Reading a nanobody's interface one substitution at a time

The nanobody studied here covers a patch of its target that is part oily and part charged. Two helices offer phenylalanine, methionine, leucine and isoleucine side chains with arginines among them, while neighbouring strands and a loop add more arginine, a lysine and polar groups. The target is a DUF3284 domain-containing protein from Jeotgalibacillus, and the sequence shown may be only one domain of it.

Target sequence: MGALNQTMVIERPIETVFNETIQMEKSPEIMDQVISVKKLTEGPIGEGTRYEEVRDLGGRKVQSELVVTEFEENQSYAVTSEQNGVKIKFRYTFREEGQNSTFVTFDGTITTEGFARSLFKGMIVRMISKEELFHLQKLKKYIESRTEDTHDENND

Starting nanobody sequence: QVQLQESGGGSVQPGGSLTLSCAASGYISSYSIVGWFRQAPGKENEGVAAILYGSDITTYADSVKGRFTISRDNAKDTVYLRMNSLKPEDTAIYYCASLPIFVSLEDDYDYWGQGTQVTVSS

Predicted structure:
């Protein structure tokens, strides 16, 4: 399994983990290459929510639009971007591991279109995998450092 | 705006070597695919070798693995294709291309060079 298929146990209740994960505007605090994320749509976060993301990639700022394409509260969340013949979908799933622990999966799907980009799809996949290396570990560290650990049940 | 200029083409005998250069006049964003494509008379365009600009990630067509090496010199914004053990079937017009993966706030177009001829004996 490559970096686009990660799993992690985050030592927080599922509602906390889900609600923190969907806060895309906090991404600059989680991922070093993300400069900003701004919500473009009004209303609560859900399917169809759009964001403008700016990343620093090799000294250049690149912009993309992210669309929430899957949203099932405390179960799954996905964002998709499509530009320059490259479509990237990042999907999270959430499952209770215990009252204070959540099992999270992260899956990246990349598709390409057009002659040149399809010829080098494997290179594109490797590049994106490198950028997302340790994604769930960084998310875990972020969530556990900023939310309260609950002690409702000892050692459970 | 980026312009790509190929150089180093020419005629050699089978088994000979050539090095192609692709010089960029302009800034190539990181996470662009920069590489070489070729087209022989009457044949479809094919990818030869590519490097992910800003990294060491490279790829090669099976037909050139072990004979060709792609590299870059970041100080000169130049990508090289060293071609060893050349064969008559390597005869083609070789094109350099820069293909951004992400939209840059400054510029985000595919750029193609005009091509350079490589001829291996006839």
């Amino acid at each position: 399994m490559g970096a686009l298929n990660q799993t992690m146990v985050i030592e927080r209740p599922i509602e906390t983990v889900f609600n923190e994960t969907i806060q895309m505007e906090k991404s600059p605090e989680i991922m070093d290459q993300v400069i900003s994320v701004k919500k473009l749509t009004e209303g609560p976060i859900g399917e169809g929510t759009r964001y403008e993301e700016v990343r620093d990639l090799g000294g250049r700022k690149v912009q993309s639009e992210l669309v929430v394409t899957e949203f099932e509260e405390n179960q799954s969340y996905a964002v998709t971007s499509e530009q320059n013949g490259v479509k990237i979908k990042f999907r999270y799933t959430f499952r209770e591991e215990g009252q204070n622990s959540t099992f999270v999966t992260f899956d990246g799907t990349i598709t390409t279109e057009g002659f040149a980009r399809s010829l080098f799809k494997g290179m594109i996949v490797r590049m994106i995998s490198k950028e997302e290396l340790f994604h769930l570990q960084k998310l875990k560290k972020y969530i556990e450092s900023r939310t309260e650990d609950t002690h409702d049940e000892n050692n459970d | 705006q980026v312009q790509l200029q190929e150089s180093g083409g020419g005629s050699v005998q089978p088994g000979g070597s050539l090095t192609l250069s692709c010089a960029a006049s302009g800034y190539i964003s990181s996470y662009s695919i920069v590489g070489w494509f070729r087209q022989a008379p009457g044949k479809e365009n094919e990818g030869v070798a590519a490097i992910l600009y800003g990294s060491d990630i490279t790829t090669y067509a099976d037909s050139v693995k072990g004979r060709f090496t792609i590299s870059r010199d970041n100080a000169k914004d130049t990508v090289y294709l060293r071609m060893n053990s050349l064969k008559p079937e390597d005869t083609a017009i070789y094109y350099c291309a820069s293909l951004p993966i992400f939209v840059s706030l400054e510029d985000d177009y595919d750029y193609w060079g005009q091509g350079t001829q490589v001829t291996v004996s006839s």

Residues are numbered sequentially along each chain, not by an antibody scheme. Every structure here is computed, and each reported effect rests on an interface score from a structure prediction model, not on a measurement. Whether any of these designs really binds is unknown.

In the starting nanobody, CDR1 and CDR2 lie mostly over the helices. Ile33 and Ala50 meet target Phe120 and Met123, and framework Phe37 sits among target Phe115, Ala116, Leu119 and Phe120. CDR3 reaches across to the strands, where Phe102 rests against target Leu57 and Val62. Charges pair as well: Glu106 with target Arg60, and Asp110 with target Arg117. Each mutant below is compared with the incumbent, the best design so far, which at first is the starting nanobody.

The first mutant carries p.Ala50Trp/p.Ile101Lys. In the incumbent, Ala50 in CDR2 touches target Phe120 and Met123, and Ile101 in CDR3 lies against target Met127. Swapping in p.Ala50Trp/p.Ile101Lys is predicted to leave the nanobody a weaker binder of the target, so the incumbent stays. The model finds no placement it trusts for either new side chain. One plausible reason is that lysine brings a charge to an oily spot, but the two substitutions are not separated.

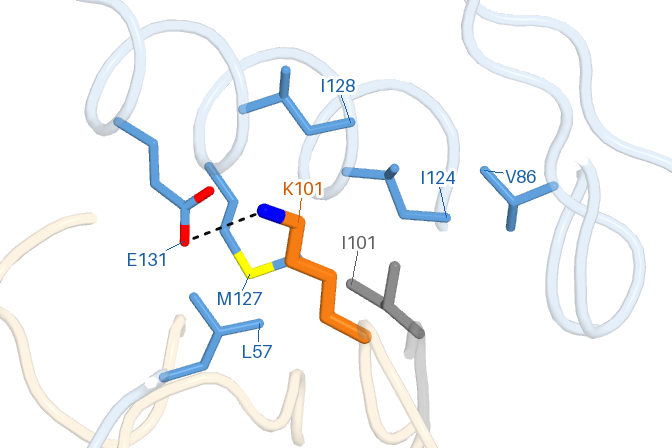
p.Ile101Lys, with the old side chain in gray, the new one in orange and target residues, including Ile124 and Met127, in blue. Each close-up shows one of several predicted models, with close polar atoms joined by dashes; the text counts only contacts that most of the models share.

The second mutant combines p.Tyr31Arg/p.Ile101Met/p.Asp110Trp. Tyr31 in CDR1 touches target Leu57, Met127 and Glu131 and hydrogen-bonds to Glu131; Ile101 rests on target Met127; Asp110 in CDR3 forms a salt bridge with target Arg117. Prediction for this substitution set, measured against the incumbent: it underperforms. The starting nanobody remains the incumbent. The new contacts cannot be read with confidence, though tryptophan does remove the negative charge that faces Arg117, which may contribute.

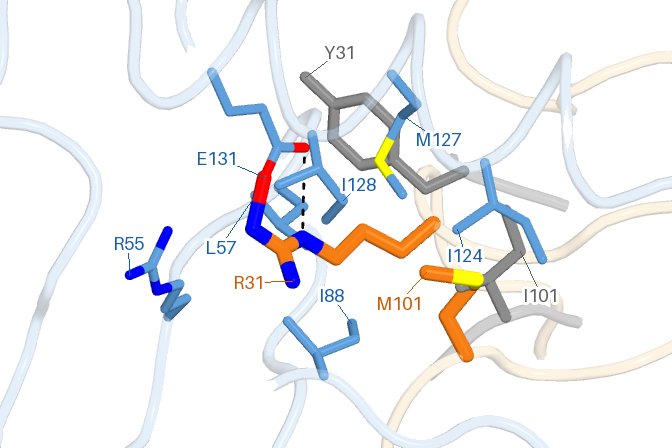
p.Tyr31Arg and p.Ile101Met near target Leu57, Met127 and Glu131.

Now p.Ile101Val alone, at the CDR3 position that rests on target Met127. The p.Ile101Val variant's predicted grip on the target is about the same as before, and the incumbent is kept. Val101 still meets Met127 and also touches target Ile124. Valine is slightly smaller but just as oily, which probably explains why little changes.

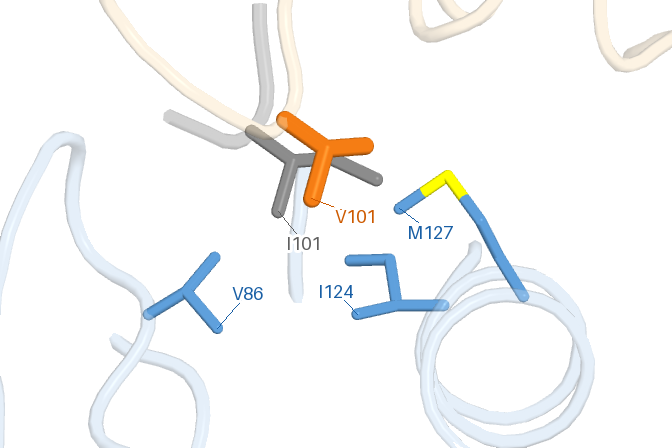
p.Ile101Val beside target Val86, Ile124 and Met127.

The next mutant is p.Val103Asn, also in CDR3. Val103 shares a backbone-to-backbone hydrogen bond with target Gln63, and its side chain lies against target Gln83. Swapping in p.Val103Asn is predicted to leave the nanobody a stronger binder of the target, and this mutant becomes the incumbent. The Gln63 bond survives, while Asn103 adds hydrogen bonds to target Gln83 and Asn84. A polar side chain likely suits these polar neighbours better than an oily one, and here a single substitution accounts for the gain.

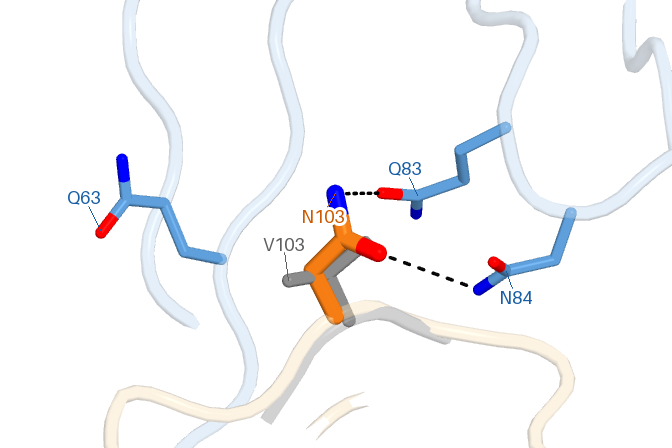
p.Val103Asn facing target Gln63, Gln83 and Asn84.

On that background comes p.Tyr31Leu/p.Ser104Glu/p.Asp107Gly. Tyr31 touches target Leu57 and Met127 and hydrogen-bonds to Glu131; Ser104 hydrogen-bonds to target Arg60; Asp107, also in CDR3, has no lasting contact with the target. Prediction for the set, measured against the incumbent: it outperforms, and it is carried forward. Leu31 now lies on Leu57 and Arg60, Glu104 forms a salt bridge with Arg60, and Gly107 still touches nothing. The new pairing of opposite charges may help, but the three substitutions share the credit.

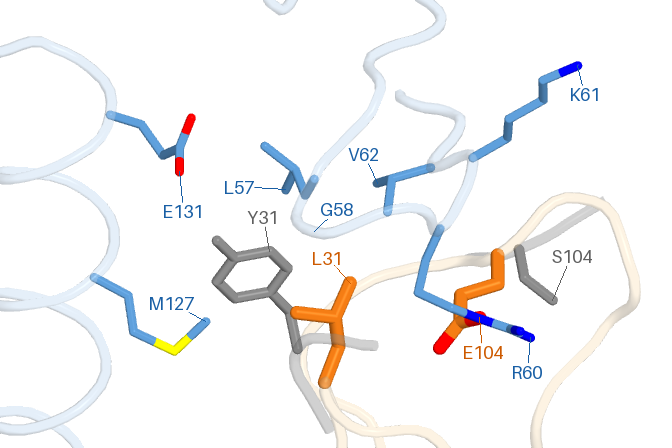
p.Tyr31Leu and p.Ser104Glu around target Leu57, Arg60 and Met127.

The following mutant changes CDR1 three times: p.Ser30Ala/p.Leu31Asn/p.Ile33Tyr. Ser30 makes only marginal contact with target Arg60, Leu31 covers Leu57 and Arg60, and Ile33 sits on Phe120 and Met123. The p.Ser30Ala/p.Leu31Asn/p.Ile33Tyr variant's predicted grip on the target is far looser than before, so the incumbent stands. Tyr33 keeps both of its helix contacts, Ala30 has none, and Asn31 just grazes Leu57. Losing leucine's oily surface may be part of the cost.

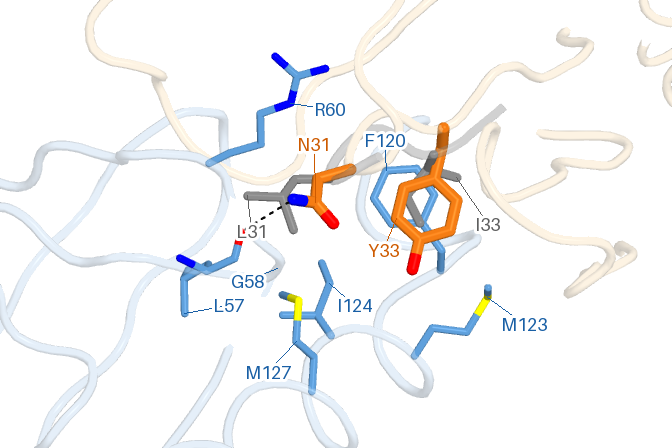
p.Leu31Asn and p.Ile33Tyr near target Leu57, Arg60, Phe120 and Met123.

Next, p.Ala50Val/p.Leu99Asp/p.Ile101Leu. Ala50 lightly meets target Leu119, Phe120 and Met123; Leu99 in CDR3 covers Arg117 and Phe120; Ile101 lies on Ile124 and Met127. Swapping in p.Ala50Val/p.Leu99Asp/p.Ile101Leu is predicted to leave the nanobody a far weaker binder of the target, and the incumbent is unchanged. No new side chain is placed reliably, so the contacts do not explain the drop or show which substitution matters most.

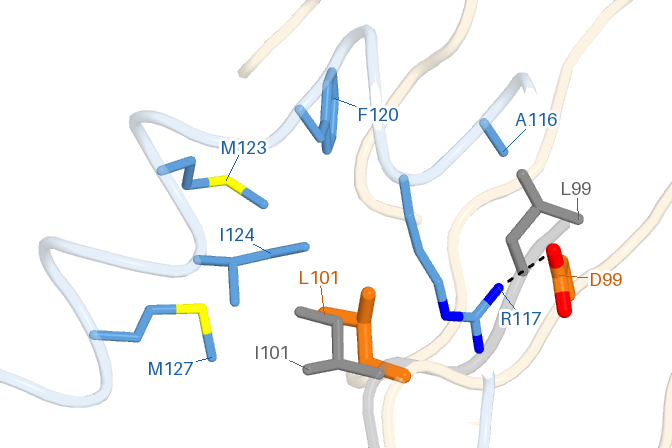
p.Leu99Asp and p.Ile101Leu near target Arg117, Phe120, Ile124 and Met127.

A single substitution follows, p.Glu106Arg, where Glu106 forms a salt bridge with target Arg60. Prediction for this mutant, measured against the incumbent: it underperforms, and it is set aside. Arg106 has no lasting contact with the target. Replacing an attraction to Arg60 with a meeting of like charges is the likely reason.

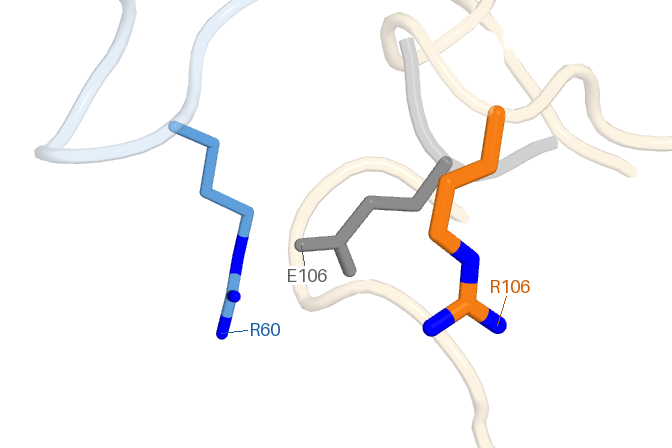
p.Glu106Arg and target Arg60.

The next pair is p.Tyr27Lys/p.Leu99Asn. Tyr27 in CDR1 lies against target Arg60 and hydrogen-bonds to it; Leu99 covers Arg117 and Phe120. The p.Tyr27Lys/p.Leu99Asn variant's predicted grip on the target is looser than before, and the incumbent stays. Lys27 loses Arg60 altogether, and Asn99 only skims its old partners. Like charges at Arg60 may contribute, but the two changes cannot be told apart.

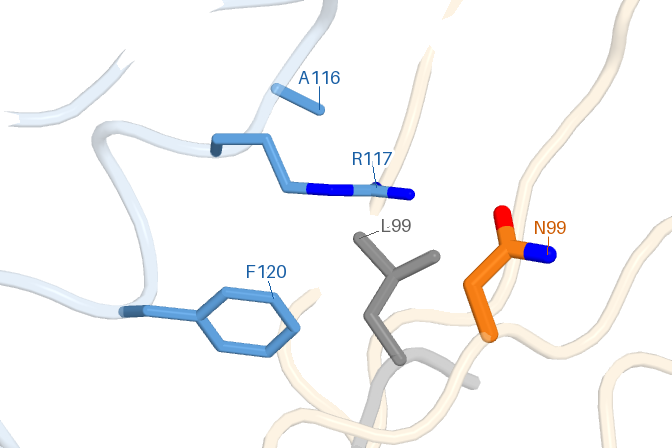
p.Leu99Asn near target Ala116, Arg117 and Phe120.

Then comes p.Ile51Ser/p.Asn103Arg/p.Asp110Trp. Ile51 in CDR2 has a faint contact with target Met123; Asn103 hydrogen-bonds to Gln83 and Asn84 as well as pairing by backbone with Gln63; Asp110 holds its salt bridge with Arg117. Swapping in p.Ile51Ser/p.Asn103Arg/p.Asp110Trp is predicted to leave the nanobody a far weaker binder of the target, so it is not carried forward. Ser51 touches nothing lasting. Arg103 keeps backbone bonds to Gln63 and Gln83 but loses the side-chain ones, and Trp110 lies on Arg117 without a charge to offer. That missing charge may matter, though not provably alone.

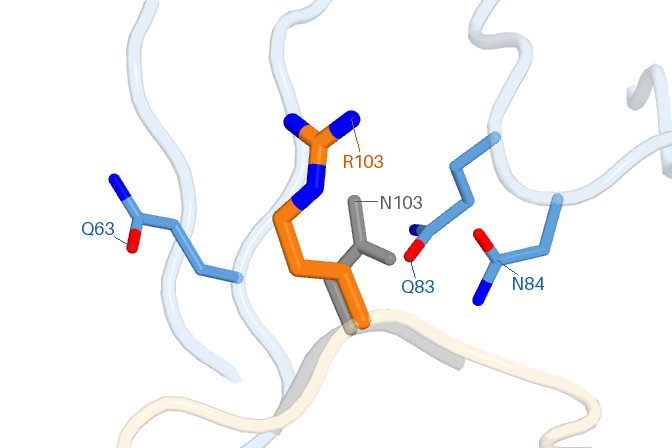
p.Asn103Arg facing target Gln63, Gln83 and Asn84.

Another pair is p.Tyr27Glu/p.Ala50Met. Tyr27 stacks on and hydrogen-bonds to target Arg60, and Ala50 lightly meets Leu119, Phe120 and Met123. Prediction for the pair, measured against the incumbent: it underperforms, and the incumbent holds. Glu27 barely reaches Arg60 despite its opposite charge, while Met50 does touch Leu119 and Phe120. The nearby Thr59 loses its side-chain hydrogen bond to the backbone of Leu119. The larger side chain at 50 may disturb its surroundings.

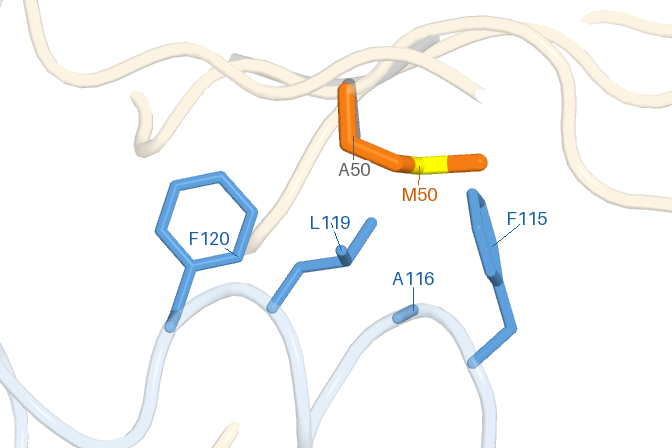
p.Ala50Met near target Phe115, Leu119 and Phe120, with the old binder laid onto the new pose.

The next mutant carries p.Ile33Leu/p.Leu105Thr. Ile33 rests on target Phe120 and Met123; Leu105 in CDR3 covers Lys61 and Gln63 and bonds backbone to backbone with Lys61. The p.Ile33Leu/p.Leu105Thr variant's predicted grip on the target is far looser than before, and the incumbent remains. Leu33 keeps Met123 but not Phe120, and Thr105 has only slight contact. Both sites lose contact, yet nothing here says which loss dominates.

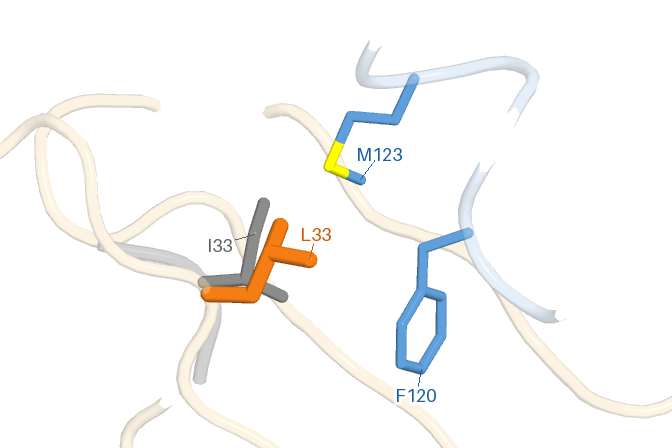
p.Ile33Leu beside target Phe120 and Met123.

Three substitutions come next: p.Ile57Trp/p.Ile101Glu/p.Glu104Asp. Ile57 in CDR2 lies on target Met123, Ile101 on Ile124 and Met127, and Glu104 pairs with Arg60. Swapping in p.Ile57Trp/p.Ile101Glu/p.Glu104Asp is predicted to leave the nanobody a far weaker binder of the target, so the incumbent stays. The modelled placement is too uncertain to read. A negative charge at 101, among oily side chains, is one likely burden.

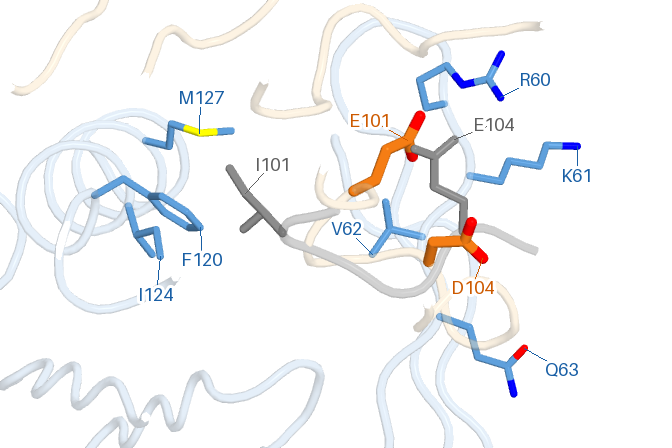
p.Ile101Glu and p.Glu104Asp near target Arg60, Ile124 and Met127, with the variant laid onto the earlier design's pose.

The following pair is p.Ile57Asp/p.Leu105Asp. Ile57 touches target Met123; Leu105 covers Lys61 and Gln63 and shares a backbone bond with Lys61. Prediction for the pair, measured against the incumbent: it outperforms, and it becomes the new incumbent. Asp57 keeps Met123 and forms a salt bridge with target Arg126, a likely source of the gain. Asp105 loses its target contacts, and Glu106 loses its salt bridge with Arg60, so the improvement comes despite some losses.

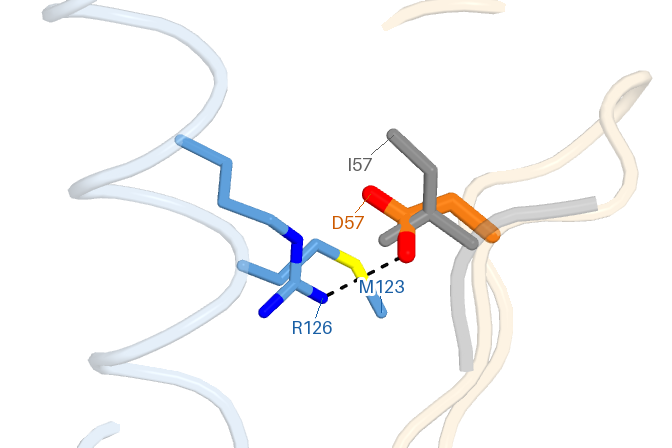
p.Ile57Asp with target Met123 and Arg126.

Now p.Leu99Arg/p.Ile101Gln. Leu99 covers target Arg117 and Phe120; Ile101 lies on Ile124 and Met127, and its backbone hydrogen-bonds to Asn84. The p.Leu99Arg/p.Ile101Gln variant's predicted grip on the target is far looser than before, and the incumbent is kept. Neither new side chain has a dependable placement. Arg99 would bring a positive charge towards Arg117, which may be part of the trouble.

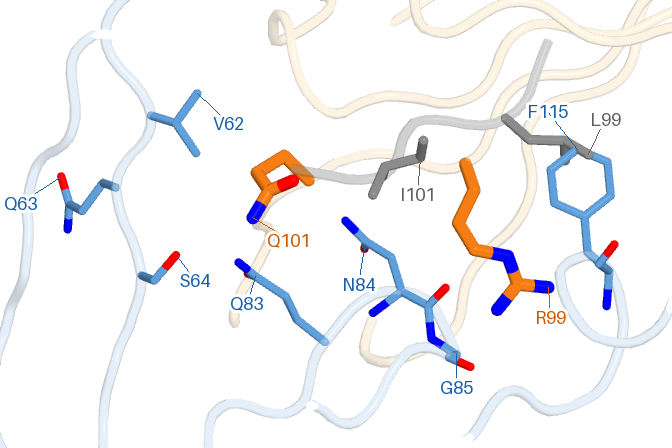
p.Leu99Arg and p.Ile101Gln near target Gln63, Gln83, Asn84 and Phe115.

The next set is p.Ile33Pro/p.Asp57Glu/p.Asn103Thr. Ile33 rests on target Phe120 and Met123, Asp57 pairs with Arg126, and Asn103 hydrogen-bonds to Gln83 and Asn84. Swapping in p.Ile33Pro/p.Asp57Glu/p.Asn103Thr is predicted to leave the nanobody about as good a binder of the target, and the incumbent is retained. Pro33 keeps both contacts, Glu57 keeps the salt bridge, and Thr103 keeps Gln83 but not Asn84. Similar chemistry at each site probably explains the small difference.

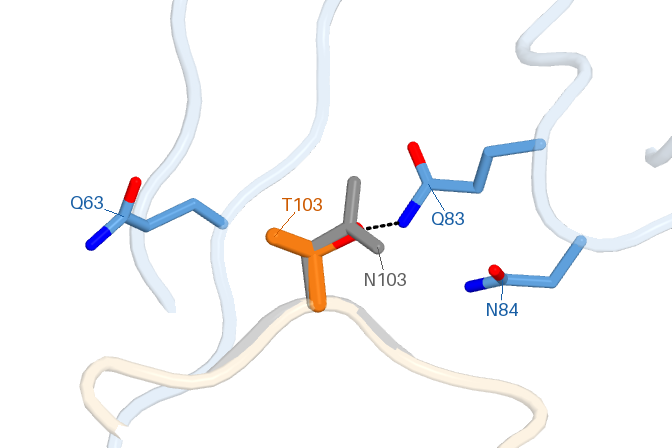
p.Asn103Thr facing target Gln63, Gln83 and Asn84.

The next mutant is p.Glu106Asn. In this incumbent, Glu106 has no lasting contact with the target. Prediction for the substitution, measured against the incumbent: it roughly matches, and the incumbent stays. Asn106 touches nothing either, so there is little to gain or lose at this site.

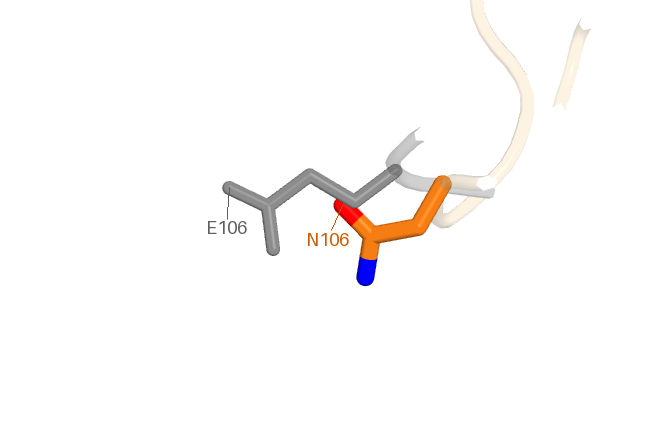
p.Glu106Asn, with no target residue close enough to be drawn.

The overall best is therefore the p.Ile57Asp/p.Leu105Asp mutant, which also carries p.Val103Asn and p.Tyr31Leu/p.Ser104Glu/p.Asp107Gly. It is predicted to bind far better than the starting nanobody.

Final nanobody sequence: QVQLQESGGGSVQPGGSLTLSCAASGYISSLSIVGWFRQAPGKENEGVAAILYGSDDTTYADSVKGRFTISRDNAKDTVYLRMNSLKPEDTAIYYCASLPIFNEDEGDYDYWGQGTQVTVSS

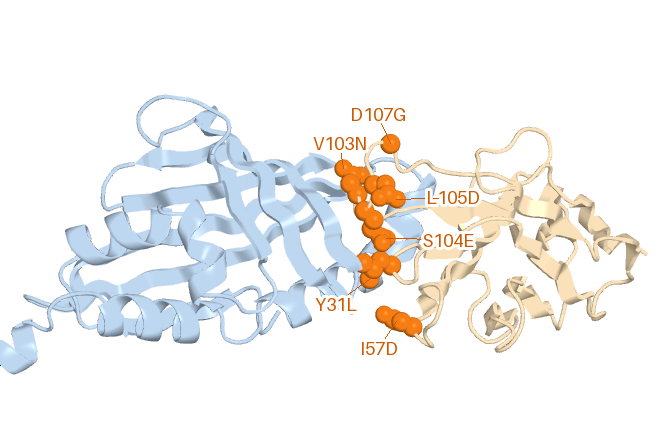
The whole final complex, with the target in pale blue, the binder in pale orange and side chains that differ from the start as orange spheres.

What does this target want from a binder? Over the helices, the predictions favor compact, oily side chains. At 101, isoleucine and valine score alike, while lysine, glutamine and glutamate appear only in losing sets; so do methionine and leucine, so oiliness alone may not be enough. Leucine at 99 covers Arg117 and Phe120, and its polar or charged replacements all sit in losing sets. Alanine at 50 outlasts every larger residue tried, though never in isolation. At 33, isoleucine serves well and proline is tolerated in company.

The target's arginines favor acids placed opposite them: Asp57 or Glu57 for Arg126, Asp110 for Arg117 and Glu104 for Arg60. Tyr27 also serves Arg60, and leucine at 31 adds oily cover there. The support for these choices comes from combined substitutions, so it is suggestive. The clearest warning is against arginine at 106 when Glu106 is pairing with Arg60; once that pairing is gone, asparagine does equally well.

Beside Gln83 and Asn84, the predictions favor a small polar side chain at 103. Asparagine earns that place on its own, and threonine holds up in company. Position 105 stays unresolved: aspartate belongs to a winning pair and threonine to a losing one, though both give up contacts. The broad advice is to keep the helix-facing centre oily and compact, set acids against the arginines, and keep stray charges out of the oily centre.